Editing a minibinder against a Chloroflexota STAS domain

The binder covers a mostly helical surface on a STAS domain-containing protein from Chloroflexota. Isoleucine, valine, methionine, alanine and phenylalanine side chains form a nonpolar patch there, bordered by loops and by polar and charged residues.

Target sequence: MIVAALAIHHSRRMNMDLVQTSQMQGNVPVTVFHIQDRINLSNYKLMEDAAKQAYENGTRDLVIDLSKTDSLTSIGIRALVAIYKLLGTDGGKHLKLAGVIPPMREMFNVAGITGFIEIYDTVDEAVASF

Starting binder, 72 residues: SENDNWFMEALKDPRKKKLLKKLFEMVIKEGGKKMSKEEKKELVRKEWKELFPDEDPEDPVATVLDIAEYYQ

Predicted structure:
């Protein structure tokens, strides 16, 4: 019973709860996505779709908190670039990352991500940077 | 799956890490912007096979192209 219930709950969370959203007020209003799991082929669209929906609802500045993300595949990096471009239609830098663990920071550096997407140690620092 | 963590696993090998960094730089920089998708694939394939001739270059080709094609 408990094991089966936990398995069902976990499955639903991966499909429905990957992105927990909060709103913070820095120098400007900032939406924060708290990513709850690793990002791969099975769930990267949930993050992309959340960003699209937030943008359609007025979000212009976004922080993605990756502090609970222990791995991210190449398709997940592609999703981050797609979100960067979605928010950057005015030429501004409106996507920032927070809490990226060292192995993922290295992967982002190798792929050239750190050249255009800013990464901060904490959500508060990222929000303040806008 | 085969492509889920290939990139992160490849970075554990210093030779693969150095080559991947070189390949991303070559494909993203000004010269790479003038290359067709097929030219980029062939560049990655050629460079990978030079250092790892017994490996199938499909994973590094997919990894570099999945990411690099989204750069402006």
């Amino acid at each position: 019973m408990i094991v089966a219930a936990l398995a069902i709950h976990h499955s639903r969370r991966m499909n429905m709860d990957l992105v927990q959203t909060s709103q913070m007020q820095g120098n400007v209003p900032v939406t924060v996505f708290h990513i709850q799991d690793r990002i791969n082929l099975s769930n990267y669209k949930l993050m992309e779709d959340a960003a699209k929906q937030a943008y359609e609802n007025g979000t212009r500045d976004l922080v993605i908190d990756l502090s609970k993300t222990d791995s991210l595949t190449s398709i997940g990096i592609r999703a981050l670039v797609a979100i960067y471009k979605l928010l950057g239609t005015d030429g501004g830098k409106h996507l920032k990352l927070a809490g990226v663990i060292p192995p993922m920071r290295e992967m982002f550096n190798v792929a050239g991500i750190t050249g255009f997407i800013e990464i901060y140690d904490t959500v508060d620092e990222a929000v303040a940077s806008f | 799956s085969e492509n889920d963590n290939w990139f992160m696993e490849a970075l554990k090998d210093p030779r693969k890490k150095k080559l991947l960094k070189k390949l991303f730089e070559m494909v993203i920089k000004e010269g790479g912007k003038k290359m067709s998708k097929e030219e980029k694939k062939e560049l990655v394939r050629k460079e990978w096979k030079e250092l790892f001739p017994d490996e199938d270059p499909e994973d590094p080709v997919a990894t570099v192209l999945d990411i690099a094609e989204y750069y402006q």

All structures and changes in binding described here are computed from predicted interfaces, and none is measured.

At the start, binder Phe7 and Leu11 in helix 1 and Phe24 in helix 2 gather around target Met107, Val110 and Ala111, while binder Lys17 forms a salt bridge with target Glu106. From binder helix 5, Ile67 rests on target Ser74 and Ile77, and Tyr70 and Tyr71 meet target Val81. Each step applies its edits to the best design so far.

The first step combines Met8Glu in helix 1 with Asp66Asn and Tyr71Ile in helix 5, and is predicted to strengthen binding. Binder Glu8 gives up methionine's packing against target Pro103 and Met104, but keeps Met107 and hydrogen bonds to Ser71. Binder Asn66 only grazes the target. Ile71 loses tyrosine's hydrogen bond to the backbone of target Ala111 yet still covers Val81 and Phe116, suggesting that nonpolar packing suffices there. All three edits carry forward.

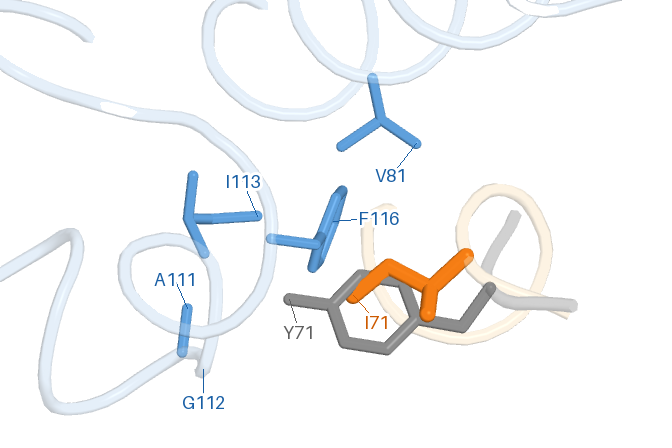
Tyr71Ile near target Val81, Ala111 and Phe116, with the old side chain gray, the new one orange and target residues blue. Here and below, any dashes link polar atoms that lie close in one sampled model; the text counts only contacts that most of the models share.

The next step tries Asp4Glu, Glu8Met and Phe24Tyr, and the variant is predicted to bind far worse. Beforehand, binder Asp4 lies against target Leu41 and Thr73, Glu8 bonds to target Ser71, and Phe24 covers target Val110 and Ala111. The variant cannot be placed reliably, so its contacts are unknown, though burying a tyrosine hydroxyl against nonpolar residues could be costly. The edits are dropped.

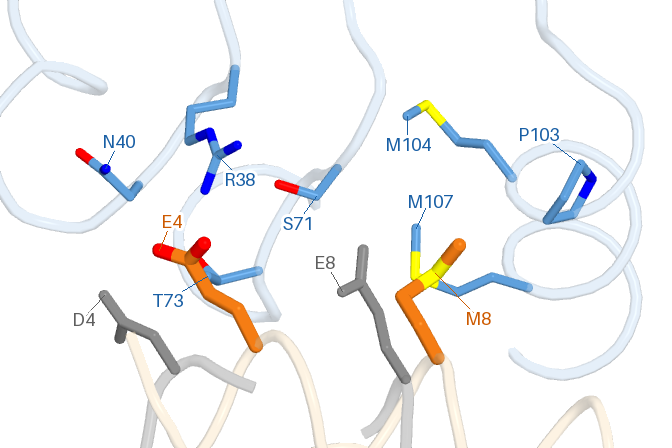
Asp4Glu and Glu8Met beside target Asn40, Ser71, Thr73 and Met107.

With Asp4Glu and Asn5Gly, both in the binder's opening loop, the modelled interaction gets stronger. The longer Glu4 keeps target Thr73, reaches Asn40 and hydrogen bonds to the backbone of Leu41. Gly5 brushes target Thr73, where asparagine had no lasting contact, and its flexibility may help the loop settle. Binder Ile71 also gains target Ile113. Both edits are kept, and Glu4 alone seems unlikely to explain the previous loss.

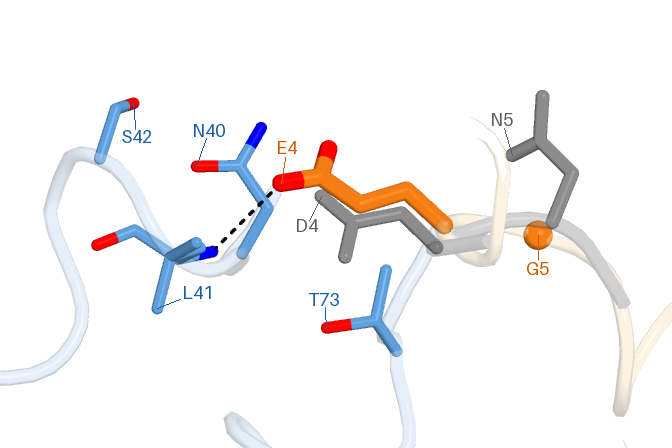
Asp4Glu and Asn5Gly beside target Asn40, Leu41 and Thr73.

Glu8Lys, Phe24Tyr and Asn66Asp together are computed to be highly unfavorable. No dependable arrangement emerges to compare with binder Glu8 on target Met107 and Phe24 on target Val110 and Ala111. Tyr24 is again a suspect, but the charge changes at binder positions 8 and 66 could also matter.

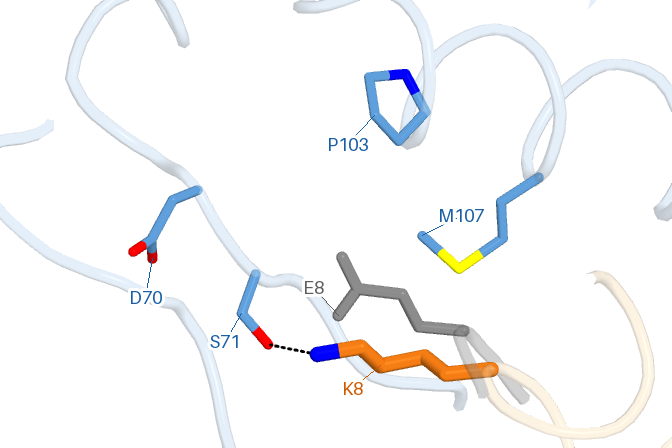
Glu8Lys near target Asp70, Ser71, Pro103 and Met107.

Leu11Ala, Ile67Gln and Tyr70Trp follow, and are predicted to weaken binding greatly. The variant's position is uncertain, leaving only chemistry as a guide. Alanine removes much of the side chain that covered target Glu106, Met107 and Val110, glutamine brings a polar amide to the site by target Ile77 and Ala111, and tryptophan adds bulk near target Arg78 and Val81.

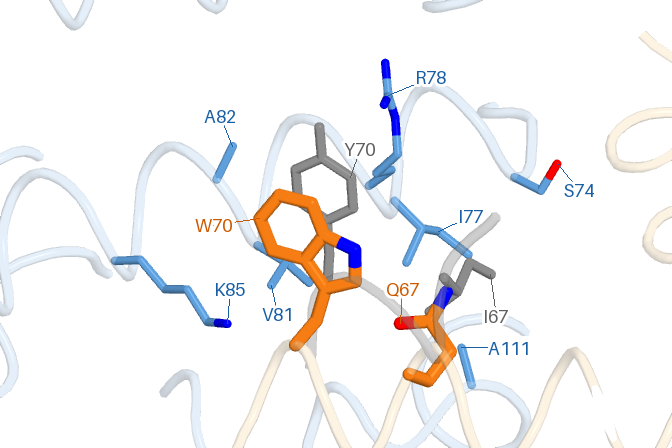
Tyr70Trp and Ile67Gln with target Ser74, Ile77, Arg78 and Val81.

A step with Phe7Leu, Ile28Val and Tyr70Ala is far inferior by the score. Binder Leu7 holds target Met107 but loses Ile77 and Val110, and binder Glu8 slips off Met107. Val28 loses a faint contact with target Ala111. Ala70 gives up target Ala82 while retaining Arg78, Val81 and the backbone hydrogen bond to Lys85. The thinner packing at binder position 7 is a plausible cause.

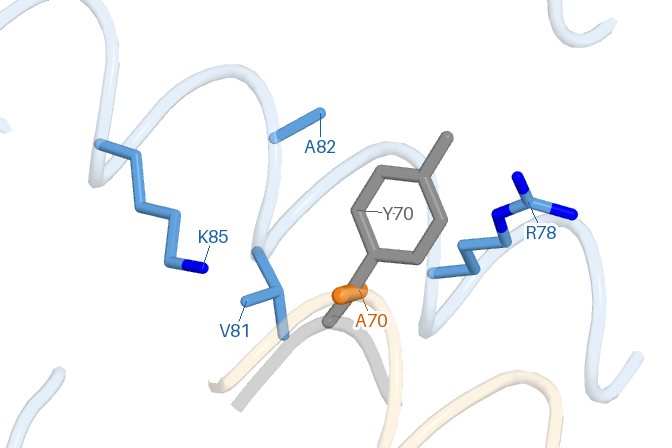
Tyr70Ala facing target Arg78, Val81, Ala82 and Lys85.

After Leu20Phe, Lys21Arg and Ile71Val, the modelled interaction gets much weaker. Binder position 20 skims target Val110 with either side chain. Arg21 gains a salt bridge to target Glu106 and a hydrogen bond to Asn109. However, the shorter Val71 loses target Val81 and Ile113, keeping only Phe116, and binder Phe7 loses target Val110. New polar contacts apparently do not repay the lost nonpolar packing.

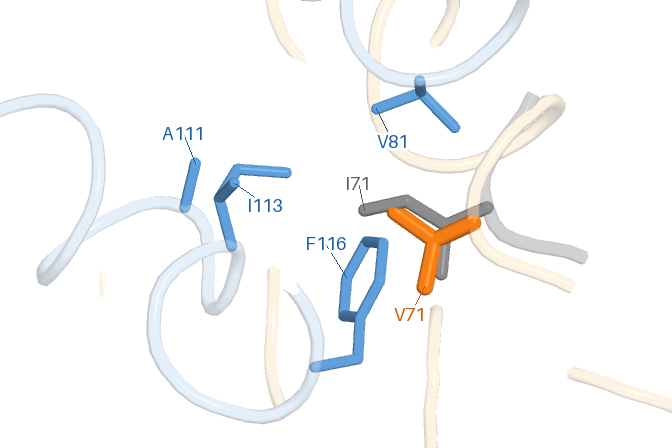
Ile71Val among target Val81, Ala111, Ile113 and Phe116.

The variant carrying Glu4Gln, Ile67Leu and Ile71Gln is predicted to bind much worse. Binder Gln4 loses the hydrogen bond to target Leu41. Leu67, branched differently from isoleucine, keeps target Ile77 but trades Ser74 and Ala111 for Arg78. Polar Gln71 leaves target Val81, Ile113 and Phe116 for a glancing contact with Lys85. Any of these losses could contribute.

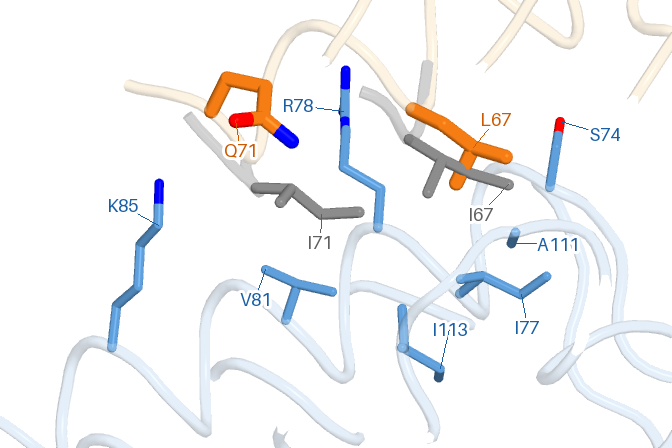
Ile67Leu and Ile71Gln near target Ile77, Arg78, Val81 and Lys85.

Next come Phe7Asn, Leu11Tyr and Phe24Leu, which are computed to be very unfavorable. All three original side chains lay against target Val110. Now binder Asn7 has no stable contact, Tyr11 only grazes Val110, and Leu24 retains just target Ala111. The binder shifts, and its Lys17 and Ile71 lose their packing against target Glu106 and Ile113, respectively. The original nonpolar cluster probably helps position the whole binder.

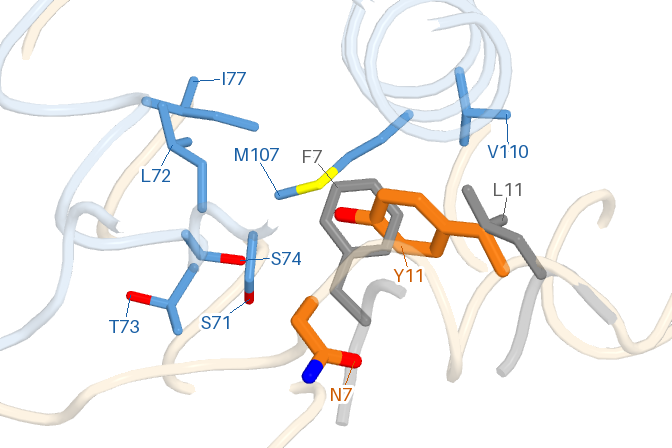
Phe7Asn and Leu11Tyr with target Ile77, Met107 and Val110.

Leu11Ser, Phe24Met and Ala62Leu are predicted to weaken binding sharply. The complex is too uncertain to show new contacts. Small, polar serine is probably a poor substitute for leucine over target Met107 and Val110, and flexible methionine lacks phenylalanine's flat face. Binder Ala62 had no regular target contact, so the contacts say nothing about that edit.

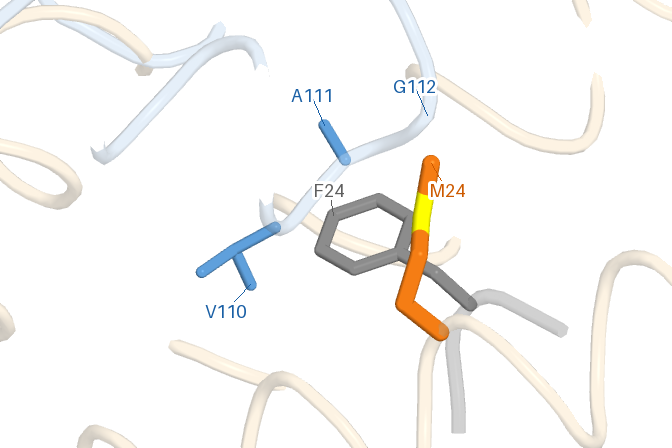
Phe24Met laid onto the earlier design's pose, beside target Val110, Ala111 and Gly112.

Pairing Phe7Ala with Lys21Trp gives a design that is greatly inferior by the score. It has no trustworthy placement on the target. Alanine deletes the ring that spanned target Ile77, Met107 and Val110, and a large aromatic at binder position 21, where lysine only skimmed target Asn109 and Val110, seems unable to compensate.

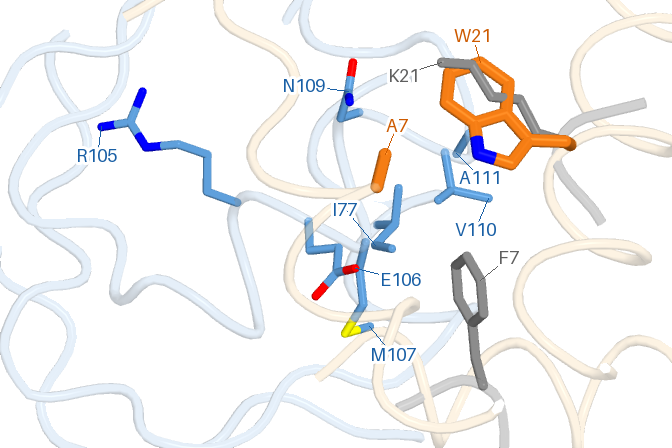
Phe7Ala and Lys21Trp laid onto the earlier design's pose, near target Ile77, Met107, Asn109 and Val110.

With Phe7Tyr, Thr63His and Ile67Tyr, the modelled interaction becomes far weaker. Binder Phe7 and Ile67 previously shared target Ile77, while Thr63 lightly touched target Ser74. Every replacement is larger, so crowding is possible, but there is no reliable structure to confirm it.

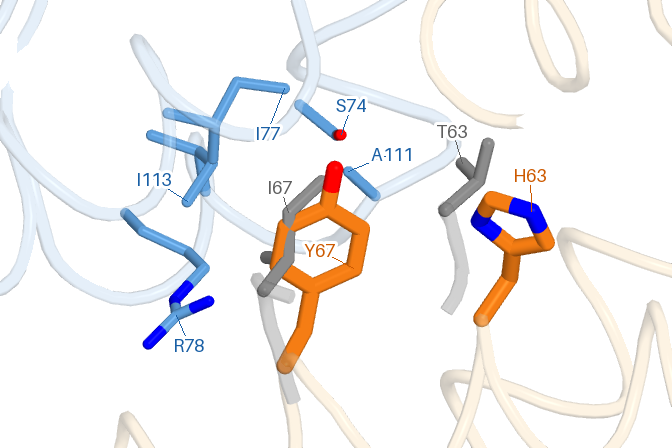
Ile67Tyr and Thr63His near target Ser74, Ile77, Arg78 and Ala111.

The following step brings together Lys21Arg, Thr63Asp and Tyr70Ala, and the design is predicted to bind better. Binder Arg21 turns faint contacts into a hydrogen bond with target Asn109 and packing against Val110. Asp63 hydrogen bonds to target Ser74, which threonine only brushed. Ala70 keeps target Arg78, Val81 and the backbone bond to Lys85, and binder Ile71 adds its own backbone bond to that lysine. All three edits carry forward. Arg21 and Ala70 each appeared in a rejected variant, which suggests that their companion edits caused those losses.

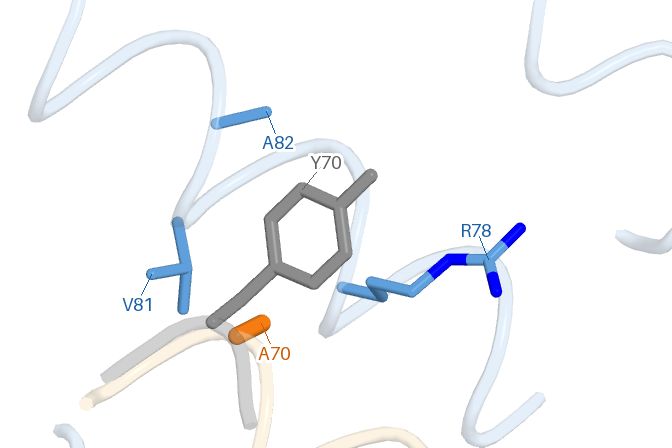
Tyr70Ala beside target Arg78, Val81 and Ala82.

On this new background, Glu4Leu, Phe7Tyr and Ala70Trp are computed to be strongly unfavorable. The binder's placement is unresolved. Leucine removes a carboxylate beside polar target Asn40 and Thr73, tyrosine adds a hydroxyl to a ring surrounded by nonpolar residues, and tryptophan may crowd target Arg78 and Val81. Their effects cannot be separated.

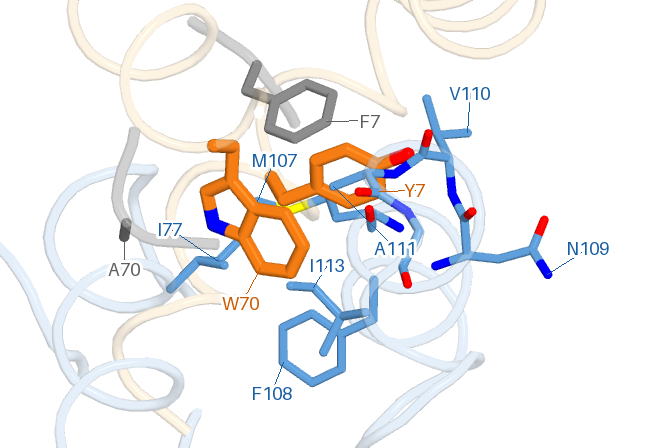
Ala70Trp and Phe7Tyr laid onto the earlier design's pose, with target Ile77, Met107, Val110 and Ala111.

Glu8Met, Lys40Leu and Ile67Val yield a variant predicted to bind far worse. Before the edits, binder Glu8 lies against target Pro103 and Met107, Ile67 meets target Ser74, Ile77 and Ala111, and Lys40 in helix 4 has no persistent target contact. The new contacts cannot be read with confidence, although the shorter valine might leave a gap.

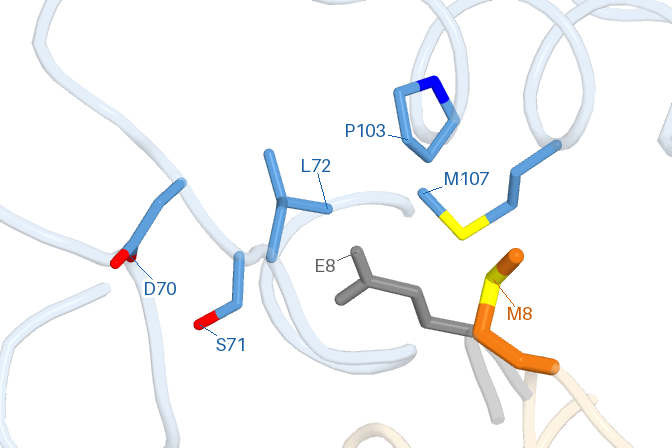
Glu8Met near target Ser71, Pro103 and Met107.

Ile67Val with Gln72Asn is also predicted to weaken binding greatly. Again no clear binding arrangement emerges. Binder Gln72 ends the chain and only brushes target Lys85, so suspicion falls mainly on valine, which has one carbon fewer to set against target Ile77 and Ala111. That remains an inference, since the edits come together.

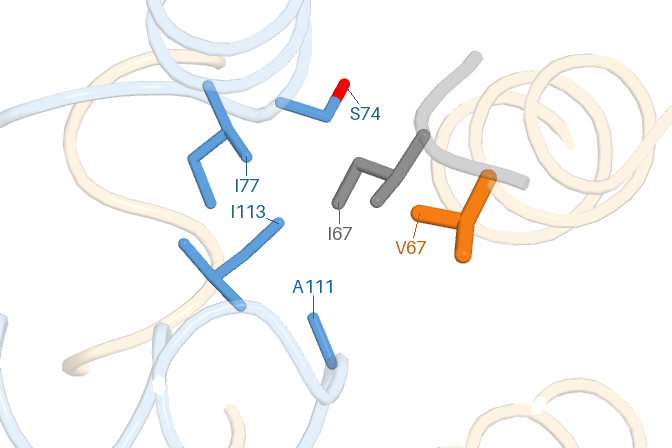
Ile67Val laid onto the earlier design's pose, among target Ser74, Ile77, Ala111 and Ile113.

The combination of Gly5Tyr, Glu8His and Phe24Glu is far inferior by the score. Its geometry is uncertain, but replacing the ring over target Val110 and Ala111 with a charged group would be expected to cost both packing and hydration. Losing glycine's flexibility near target Thr73, or changing the side chain by target Pro103 and Met107, may add to this.

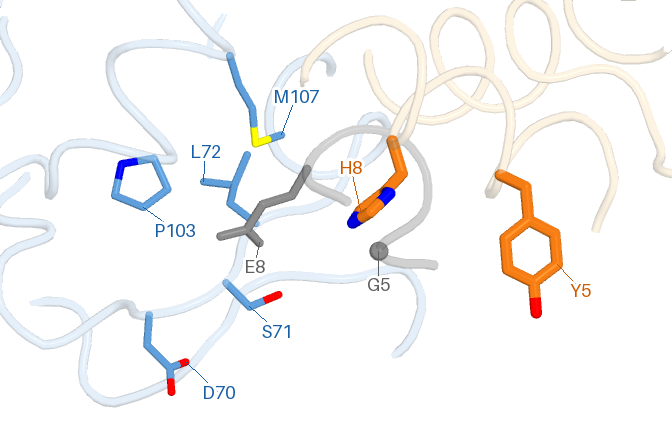
Glu8His and Gly5Tyr laid onto the earlier design's pose, near target Asp70, Ser71, Pro103 and Met107.

When Gly5Lys, Phe24Tyr and Ile71Tyr are applied, the modelled interaction gets much weaker. No credible bound position is found, so the fate of the packing by binder Phe24 and Ile71 is unknown. Tyr71 did fit against target Val81 and Phe116 in the starting design, whereas every variant with Tyr24 fares badly, which points tentatively to that hydroxyl.

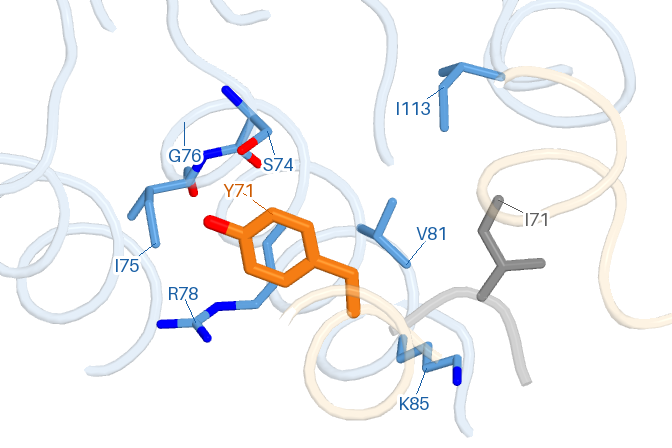
Ile71Tyr laid onto the earlier design's pose, near target Arg78, Val81, Lys85 and Ile113.

The best design overall carries Asp4Glu, Asn5Gly, Met8Glu, Lys21Arg, Thr63Asp, Asp66Asn, Tyr70Ala and Tyr71Ile. It is predicted to bind far better than the start, and its interface is modelled with confidence.

Final binder: SENEGWFEEALKDPRKKKLLRKLFEMVIKEGGKKMSKEEKKELVRKEWKELFPDEDPEDPVADVLNIAEAIQ

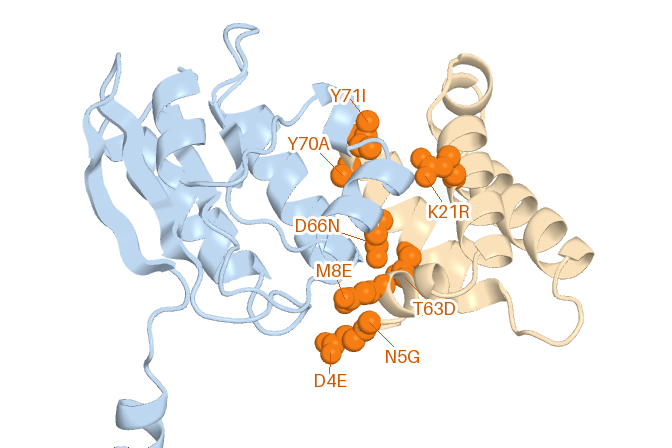
The whole final complex, with the target pale blue, the binder pale orange and the side chains that differ from the start as orange spheres.

Against this target, the predictions favor a closely fitted nonpolar center. Binder Phe7, Leu11 and Phe24 cover target Met107, Val110 and Ala111, binder Ile67 meets target Ile77 and Ala111, and binder Ile71 covers target Val81, Ile113 and Phe116. The preferred side chains are phenyl rings at 7 and 24, leucine at 11 and isoleucine at 67 and 71, with the caution that no edit is tested alone. Alanine is enough at binder position 70, where the backbone hydrogen bond to target Lys85 needs no ring.

Around that center, the predictions favor polar partners: binder Glu4, followed by a flexible Gly5, at target Asn40 and Thr73, Glu8 beside target Pro103 and Met107, Lys17 paired with target Glu106, Arg21 bonded to target Asn109, and Asp63 and Asn66 bonded to target Ser74. They argue against tryptophan at binder position 70, and against shrinking, enlarging or adding polarity to the central side chains, even by edits as modest as phenylalanine to tyrosine or isoleucine to valine.